# Mutating a minibinder against a GH25 lysozyme

The binder covered a surface of strands, loops and a short helical stretch on a GH25 family lysozyme from Lactobacillus paragasseri, where aromatic side chains lay among acidic ones. All structures and effects on binding came from computer prediction, not experiment.

Target, possibly one domain: MRSTNKRFISALACASAMTALAIADPMGITKTHQVVQAATDNVPARSAGVDVSSWQGTNLTQQAKSGAKFAVVKVSESTNYQNPHAQGQINNAEQNNMMPMGYHYAHFGADSNRAVQEGNYAVNSAQQAGLPQGSYLAADWEQDAHNNTNGGREASANAITSFMDTVHNGGYNPMLYSSEWLLRAKVDTNKVTQKYPNSLWVASYKTMGRQDQPDYNYFPSMNNVAIWQYTQNWRGQN

Starting 69-residue binder: MPLFSNGSNRDSDPDPDLSDRDRLRRFLRRVNPEVLGLDPDDDDAMDDYIDRLLDDDDFDIEDTIYGRR

Structure prediction before any mutation:
Amino acid sequence: MRSTNKRFISALACASAMTALAIADPMGITKTHQVVQAATDNVPARSAGVDVSSWQGTNLTQQAKSGAKFAVVKVSESTNYQNPHAQGQINNAEQNNMMPMGYHYAHFGADSNRAVQEGNYAVNSAQQAGLPQGSYLAADWEQDAHNNTNGGREASANAITSFMDTVHNGGYNPMLYSSEWLLRAKVDTNKVTQKYPNSLWVASYKTMGRQDQPDYNYFPSMNNVAIWQYTQNWRGQN
Amino acid sequence: MPLFSNGSNRDSDPDPDLSDRDRLRRFLRRVNPEVLGLDPDDDDAMDDYIDRLLDDDDFDIEDTIYGRR
């Protein structure tokens, strides 16, 4: 009993950390985002999920059979692209009892005016794809030729927050996807998470190869992590 | 904490302008920097690392970026 209780208390503390790690308890971080609480009631702490774009089909049955409890569906990019599979993927997620979420691939870098434009486009695209009101909608903010990650830590955080404000005002719960690298080096991340606590979806991989289970010795060394993307090579589960 | 195999983390389909080097950089940024032995604040270190990978005859950039089925 005492030993079991101590392990259970440790597991409960790990479960609380795992809720913040695997999937944020949105009810814990979304007291300012009233719409979300019902959307996450059926997704337990430490749930696995997938993210999908136009490279995947619309049938998510295999992902659900493999244990995925949520699906983050690309809805848009920039101001001129919508994932043509988004509606089908969202519908299929719902039919398979997976919580649908959305993401927008950012081109706004450190430009707050562009971030508002992209936020409005992402909200409109999410609505057209049938993403339920109050769902999570993330900015995917990464380094490539179209997204300037070198615009300054504070200016980048301001642009990200402008996108997230626009998403919030559009009836969705904003999140920020980026890598541990970029969030440590290129963004004043504390400024973002002061306004939107527990909103980070963080990539940090243990290996360049296949990994089917998370290894929490490699969990990102940062606060406010709601979803840990621990691999992009999860074989046999696509 | 799920993820993809085979490029489930791919960037957008409608961006034909990204080079494979740009896609590799984006992928490597997702790897824990201590796994690569790189300082996240050293911008030049990533380019040097990419150059070493591309010079390695055993490195398969397409398998790394896109995965194989």

Each candidate was compared with the working design, the best so far. Mutated residues belong to the binder, and their contact partners to the target.

## R10K and D15Q

Loop residue R10 grazed Y103, while D15 sat near the like-charged D144. The pair's predicted interface was worse than the working design's. Neither replacement made steady contact, and the binder docked differently, obscuring the cause.

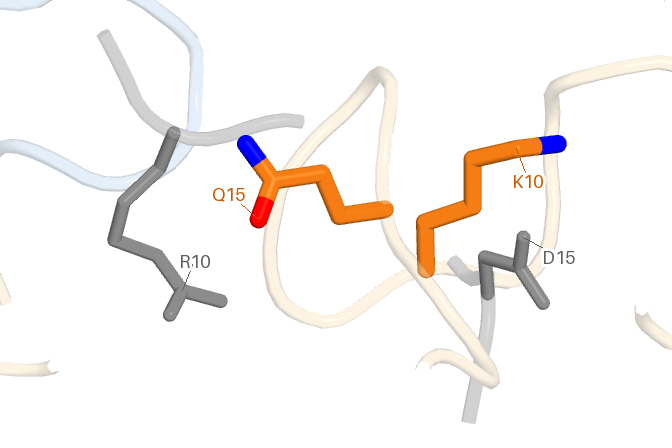
R10K and D15Q, with the old binder overlaid on the new pose, old side chains gray and new orange; target residues, blue in other close-ups, are too distant to draw. In every panel, a dashed line is a polar contact in that particular model; only those that persist from model to model count as bonds in the text.

## G7D and R29E

Loop residue G7 brushed Q56, and R29, in the first helix, rested against W181. Together, the mutations were predicted to weaken binding. In a shifted pose, D7 brushed W55 and E29 still met W181, leaving no clear explanation.

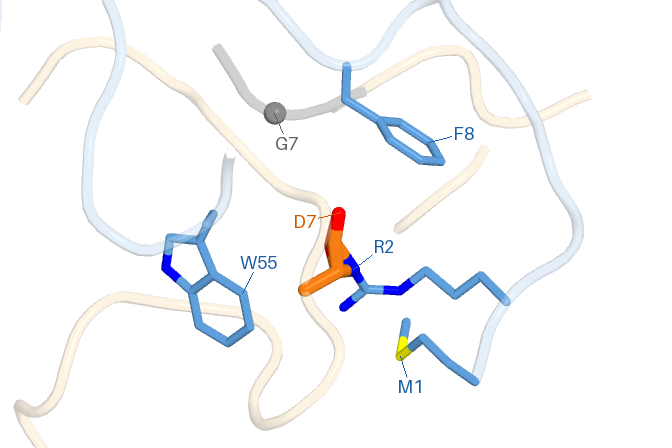
G7D, overlaid, with target M1, R2, F8 and W55.

## D15F, R25W and M46F

D15 lay near D144, while helical R25 and M46 lacked steady contacts. This candidate was a poorer predicted binder. The pose shifted: F15 held no contact, W25 met Q143 and F46 grazed W181. The added aromatic bulk apparently found little to grip.

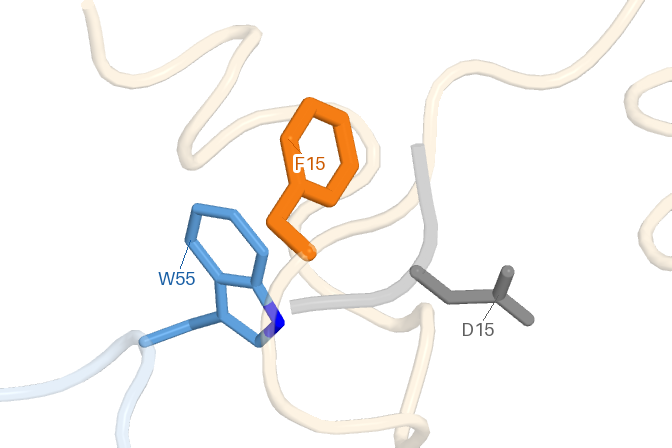
D15F, overlaid, with target W55.

## M1A and F4E

M1 leaned on I227, and strand residue F4 lightly touched D51 and T231 through W234. The modelled interface came out worse. Both positions lost contact and the binder docked differently, suggesting that hydrophobic side chains helped seat this end.

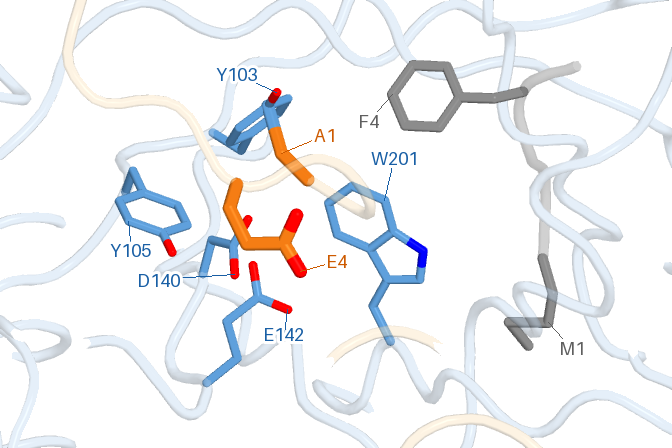
M1A and F4E, overlaid, with target Y103, Y105, D140, E142 and W201.

## R30L and L38I

Helical R30 formed a salt bridge with E142, hydrogen-bonded to Q232 and the Y205 backbone, and lay against A203 and Y205; L38 had no steady partner. Predicted binding was essentially unchanged. L30 kept only the Y205 contacts, and I38 stayed free. New contacts in the shifted pose may have compensated for the lost salt bridge.

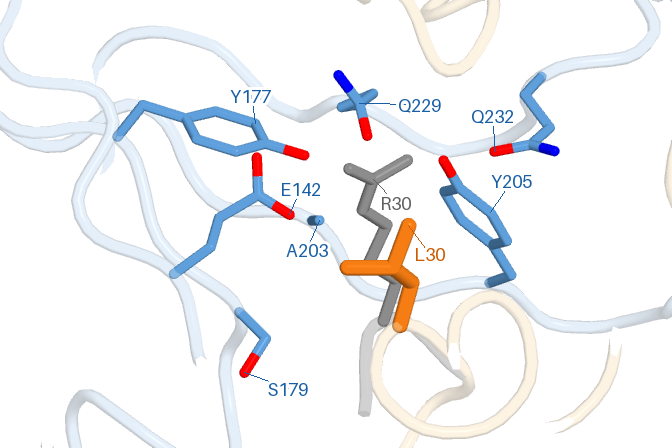
R30L with target E142, A203, Y205 and Q232.

## F4I and R26K

F4 skimmed D51 and T231 through W234. Helical R26 hydrogen-bonded to Y105, touched E142 and paired with D144. The candidate was a roughly equivalent binder in the prediction. As the pose shifted, I4 grazed F70, I227 and nearby residues, and K26 paired with E142. Preserving hydrophobicity and positive charge, respectively, may have sufficed.

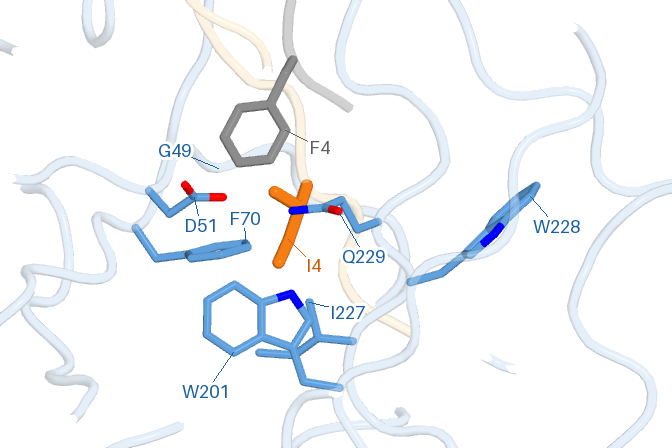
F4I, overlaid, with target G49, F70, I227 and W228.

## P14F, N32S and M46L

Of these, only loop residue N32 held a steady contact, a backbone-to-backbone hydrogen bond with Y205. The computed interface was about as good as before. S32 kept that bond, which needs no particular side chain, while F14 and L46 stayed unengaged.

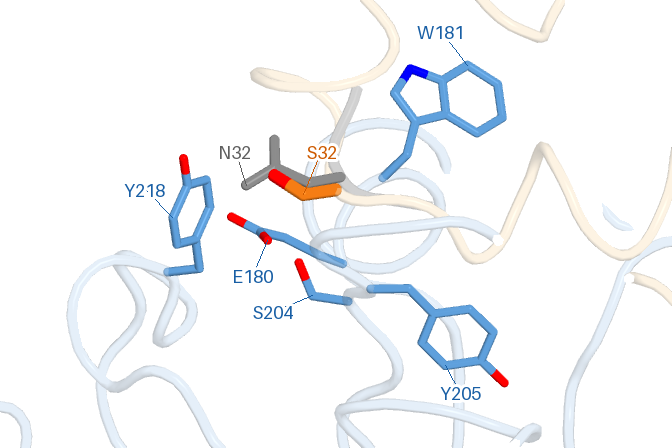
N32S with target S204, Y205 and Y218.

## P14R and R29D

Loop residue P14 had no steady partner, and R29 rested against W181. The pair was predicted to strengthen binding and became the working design. R14 brushed W55, while D29 touched L182 and hydrogen-bonded through its backbone to S179. The pose shifted, and binder N32 gained bonds to S204 and Y218. This reseating may explain the gain, but neither mutation was tested alone.

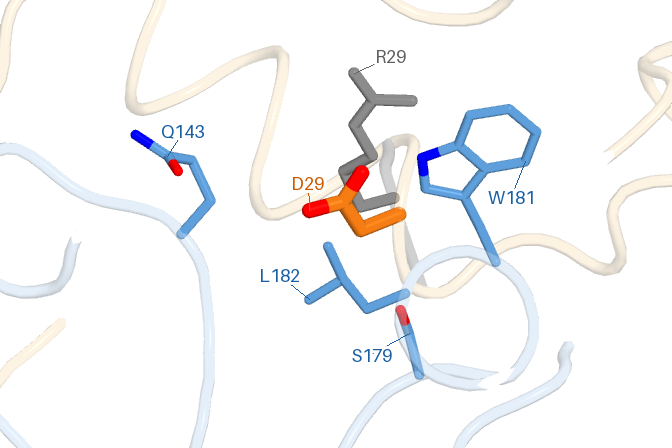
R29D with target Q143, S179, W181 and L182.

## D29M and E34Y

D29 contacted S179 and L182; loop residue E34 paired with R184 but sat near the acidic E180. Relative to the working design, this was an equivalent predicted binder. In a shifted pose, M29 kept both contacts and added W181, while Y34 hydrogen-bonded to R184. Neither negative charge seemed essential.

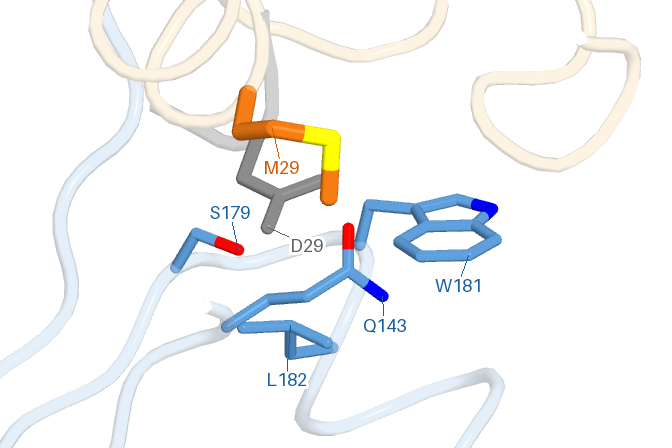
D29M with target S179, W181 and L182.

## L3V, D43M and R68Y

Strand residue L3 now lay against S47, F70 and I227, its backbone bonded to W228. Helical D43 bonded through its backbone to K186, and R68 was free. The predicted interface stayed about level. V3 kept those contacts and added A45 and A226, M43 grazed K186, and Y68 remained free. Small gains and losses may have cancelled.

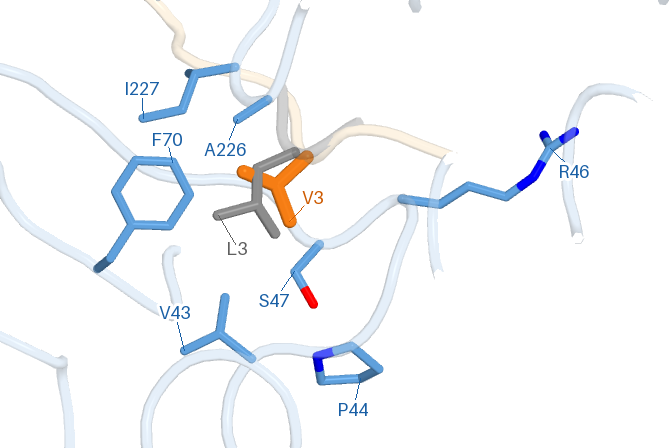
L3V with target S47, F70, A226 and I227.

## G7D and P40A

G7 brushed D51, T231 and Q232. Loop residue P40 sat against W181, R184 and A185, with a backbone bond to R153. These mutations left predicted binding much the same. The pose shifted, D7 lost contact and A40 kept only R184 and A185, so the lost contacts probably contributed little.

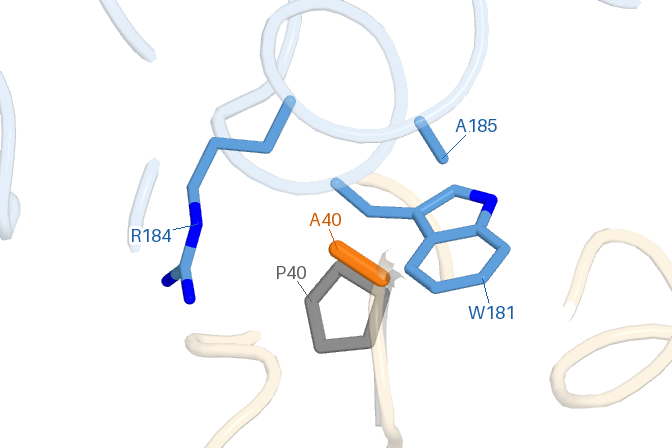
P40A with target W181, R184 and A185.

## N6T

Strand residue N6 paired backbones with G49, hydrogen-bonded to the N233 and W234 backbones, and touched W234. This mutation made a better predicted binder and was carried forward. T6 added a backbone bond to D51 and lay against T231 and W234. Threonine's branched side chain favors extended strands, which plausibly firmed the pairing.

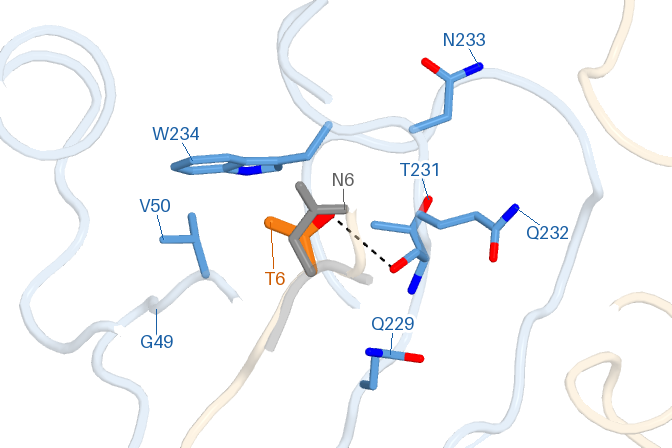
N6T with target G49, V50, T231 and W234.

## P2F, V31I and D39I

P2 touched F219 and A226 and paired backbones with R46. In other loops, V31 grazed Y205 and M208, and D39 grazed W181. The modelled interface improved, giving a new working design. F2 kept the backbone bond and nestled against R46, Y216, F219 and V225; I31 settled onto Y205 and M208; I39 still only grazed W181. Fuller hydrophobic packing probably helped, though no single mutation could be credited.

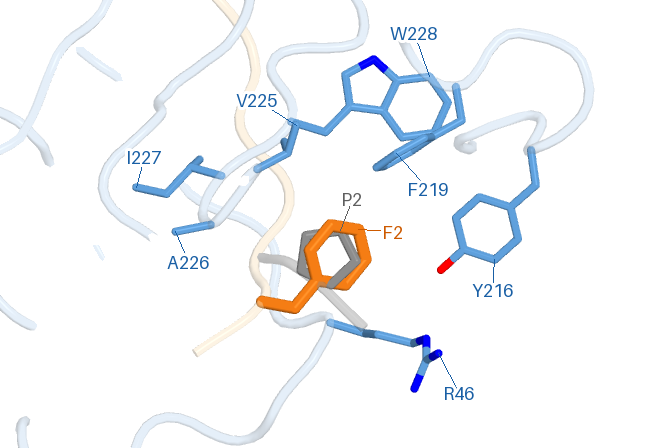
P2F with target R46, Y216, F219 and V225.

## L3V, L18R and I65L

L3 touched S47, F70 and I227 and paired backbones with A226 and W228. Loop residue L18 lay against D144 and A145, and helical I65 had a backbone bond to Q232. Binding was predicted to weaken. R18 formed a salt bridge with D144 and L65 kept its bond, but V3 now paired with S47 and G49, and binder M1 left Y136 and M175. The strand's slip may have been costly, although L3V had been tolerated earlier.

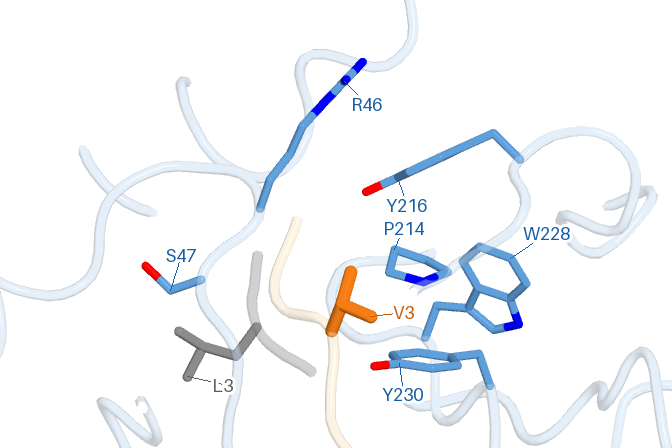
L3V, overlaid, with target S47, P214, W228 and Y230.

## S5F

Strand residue S5 touched F70, hydrogen-bonded to W201 and paired backbones with W228 and Y230. The mutation made a poorer predicted binder. F5 touched only V50, and binder M1 and F4 also lost contacts. The ring was probably too large for a site that suited a small hydroxyl.

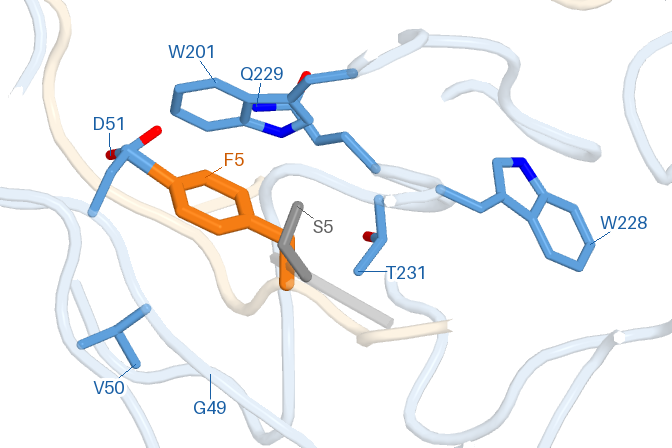
S5F with target V50, W201 and W228.

## D29E

By now D29 held only its backbone bond to S179. The predicted interface was about equal to the working design's. E29 kept the bond and reached W181 and L182; as with methionine, extra reach brought no evident benefit.

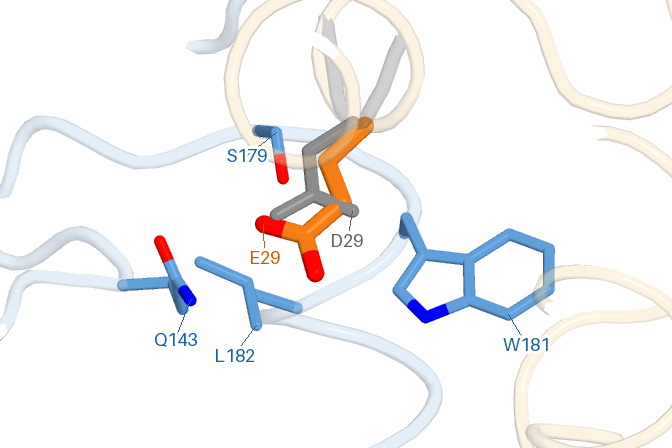
D29E with target S179, W181 and L182.

## S8R, D15Q and D43K

Loop residue S8 made several hydrogen bonds with D51, D15 lay near D144, and D43 paired with K186. The combination was predicted to weaken binding. R8 formed salt bridges with D51, D140 and E142 and bonded to Y103, while Q15 bonded to D144. However, K43 kept only a backbone bond to K186, and binder N9 lost W55, Q56 and N238. Those losses may have outweighed the new pairings.

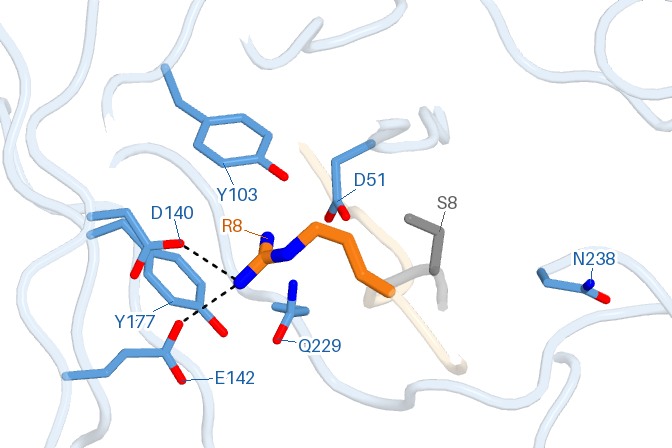
S8R with target D51, Y103, D140 and E142.

## The final design

The best design carried P2F, N6T, P14R, R29D, V31I and D39I. Its predicted interface was confident and far better than the starting one.

Final sequence: MFLFSTGSNRDSDRDPDLSDRDRLRRFLDRINPEVLGLIPDDDDAMDDYIDRLLDDDDFDIEDTIYGRR

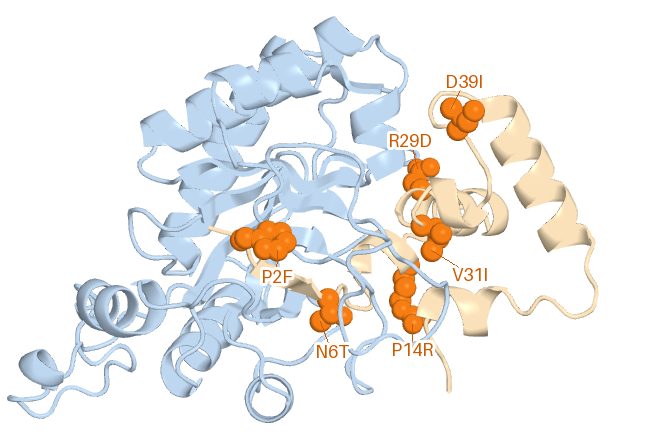
The final complex, target pale blue and binder pale orange, with side chains changed from the start as orange spheres.

## What this target wants

The predictions favored an N-terminal binder strand paired with the target's backbone, with hydrophobic side chains at positions 1 to 4, including phenylalanine at 2. The clearest evidence, from single mutations, favored serine over phenylalanine at 5 and threonine over asparagine at 6.

In the final model, binder S8 and N9 supplied hydrogen bonds, while R10, R26 and R30 met the target's acidic D51, D140, E142 and D144, although a leucine at 30 had been tolerated. Binder F27, L28 and I31 covered target M208, and P33, L38, P40 and M46 surrounded target W181. Positions 29 and 32 offered backbone bonds and tolerated some variation.

The predictions argued against bulk at 5 and against stripping hydrophobicity from the N-terminus. They also gave no reason to replace binder D15: despite its like-charged neighbor, every candidate that changed it fared worse, always alongside other mutations. New salt bridges did not ensure a predicted gain when existing contacts were lost.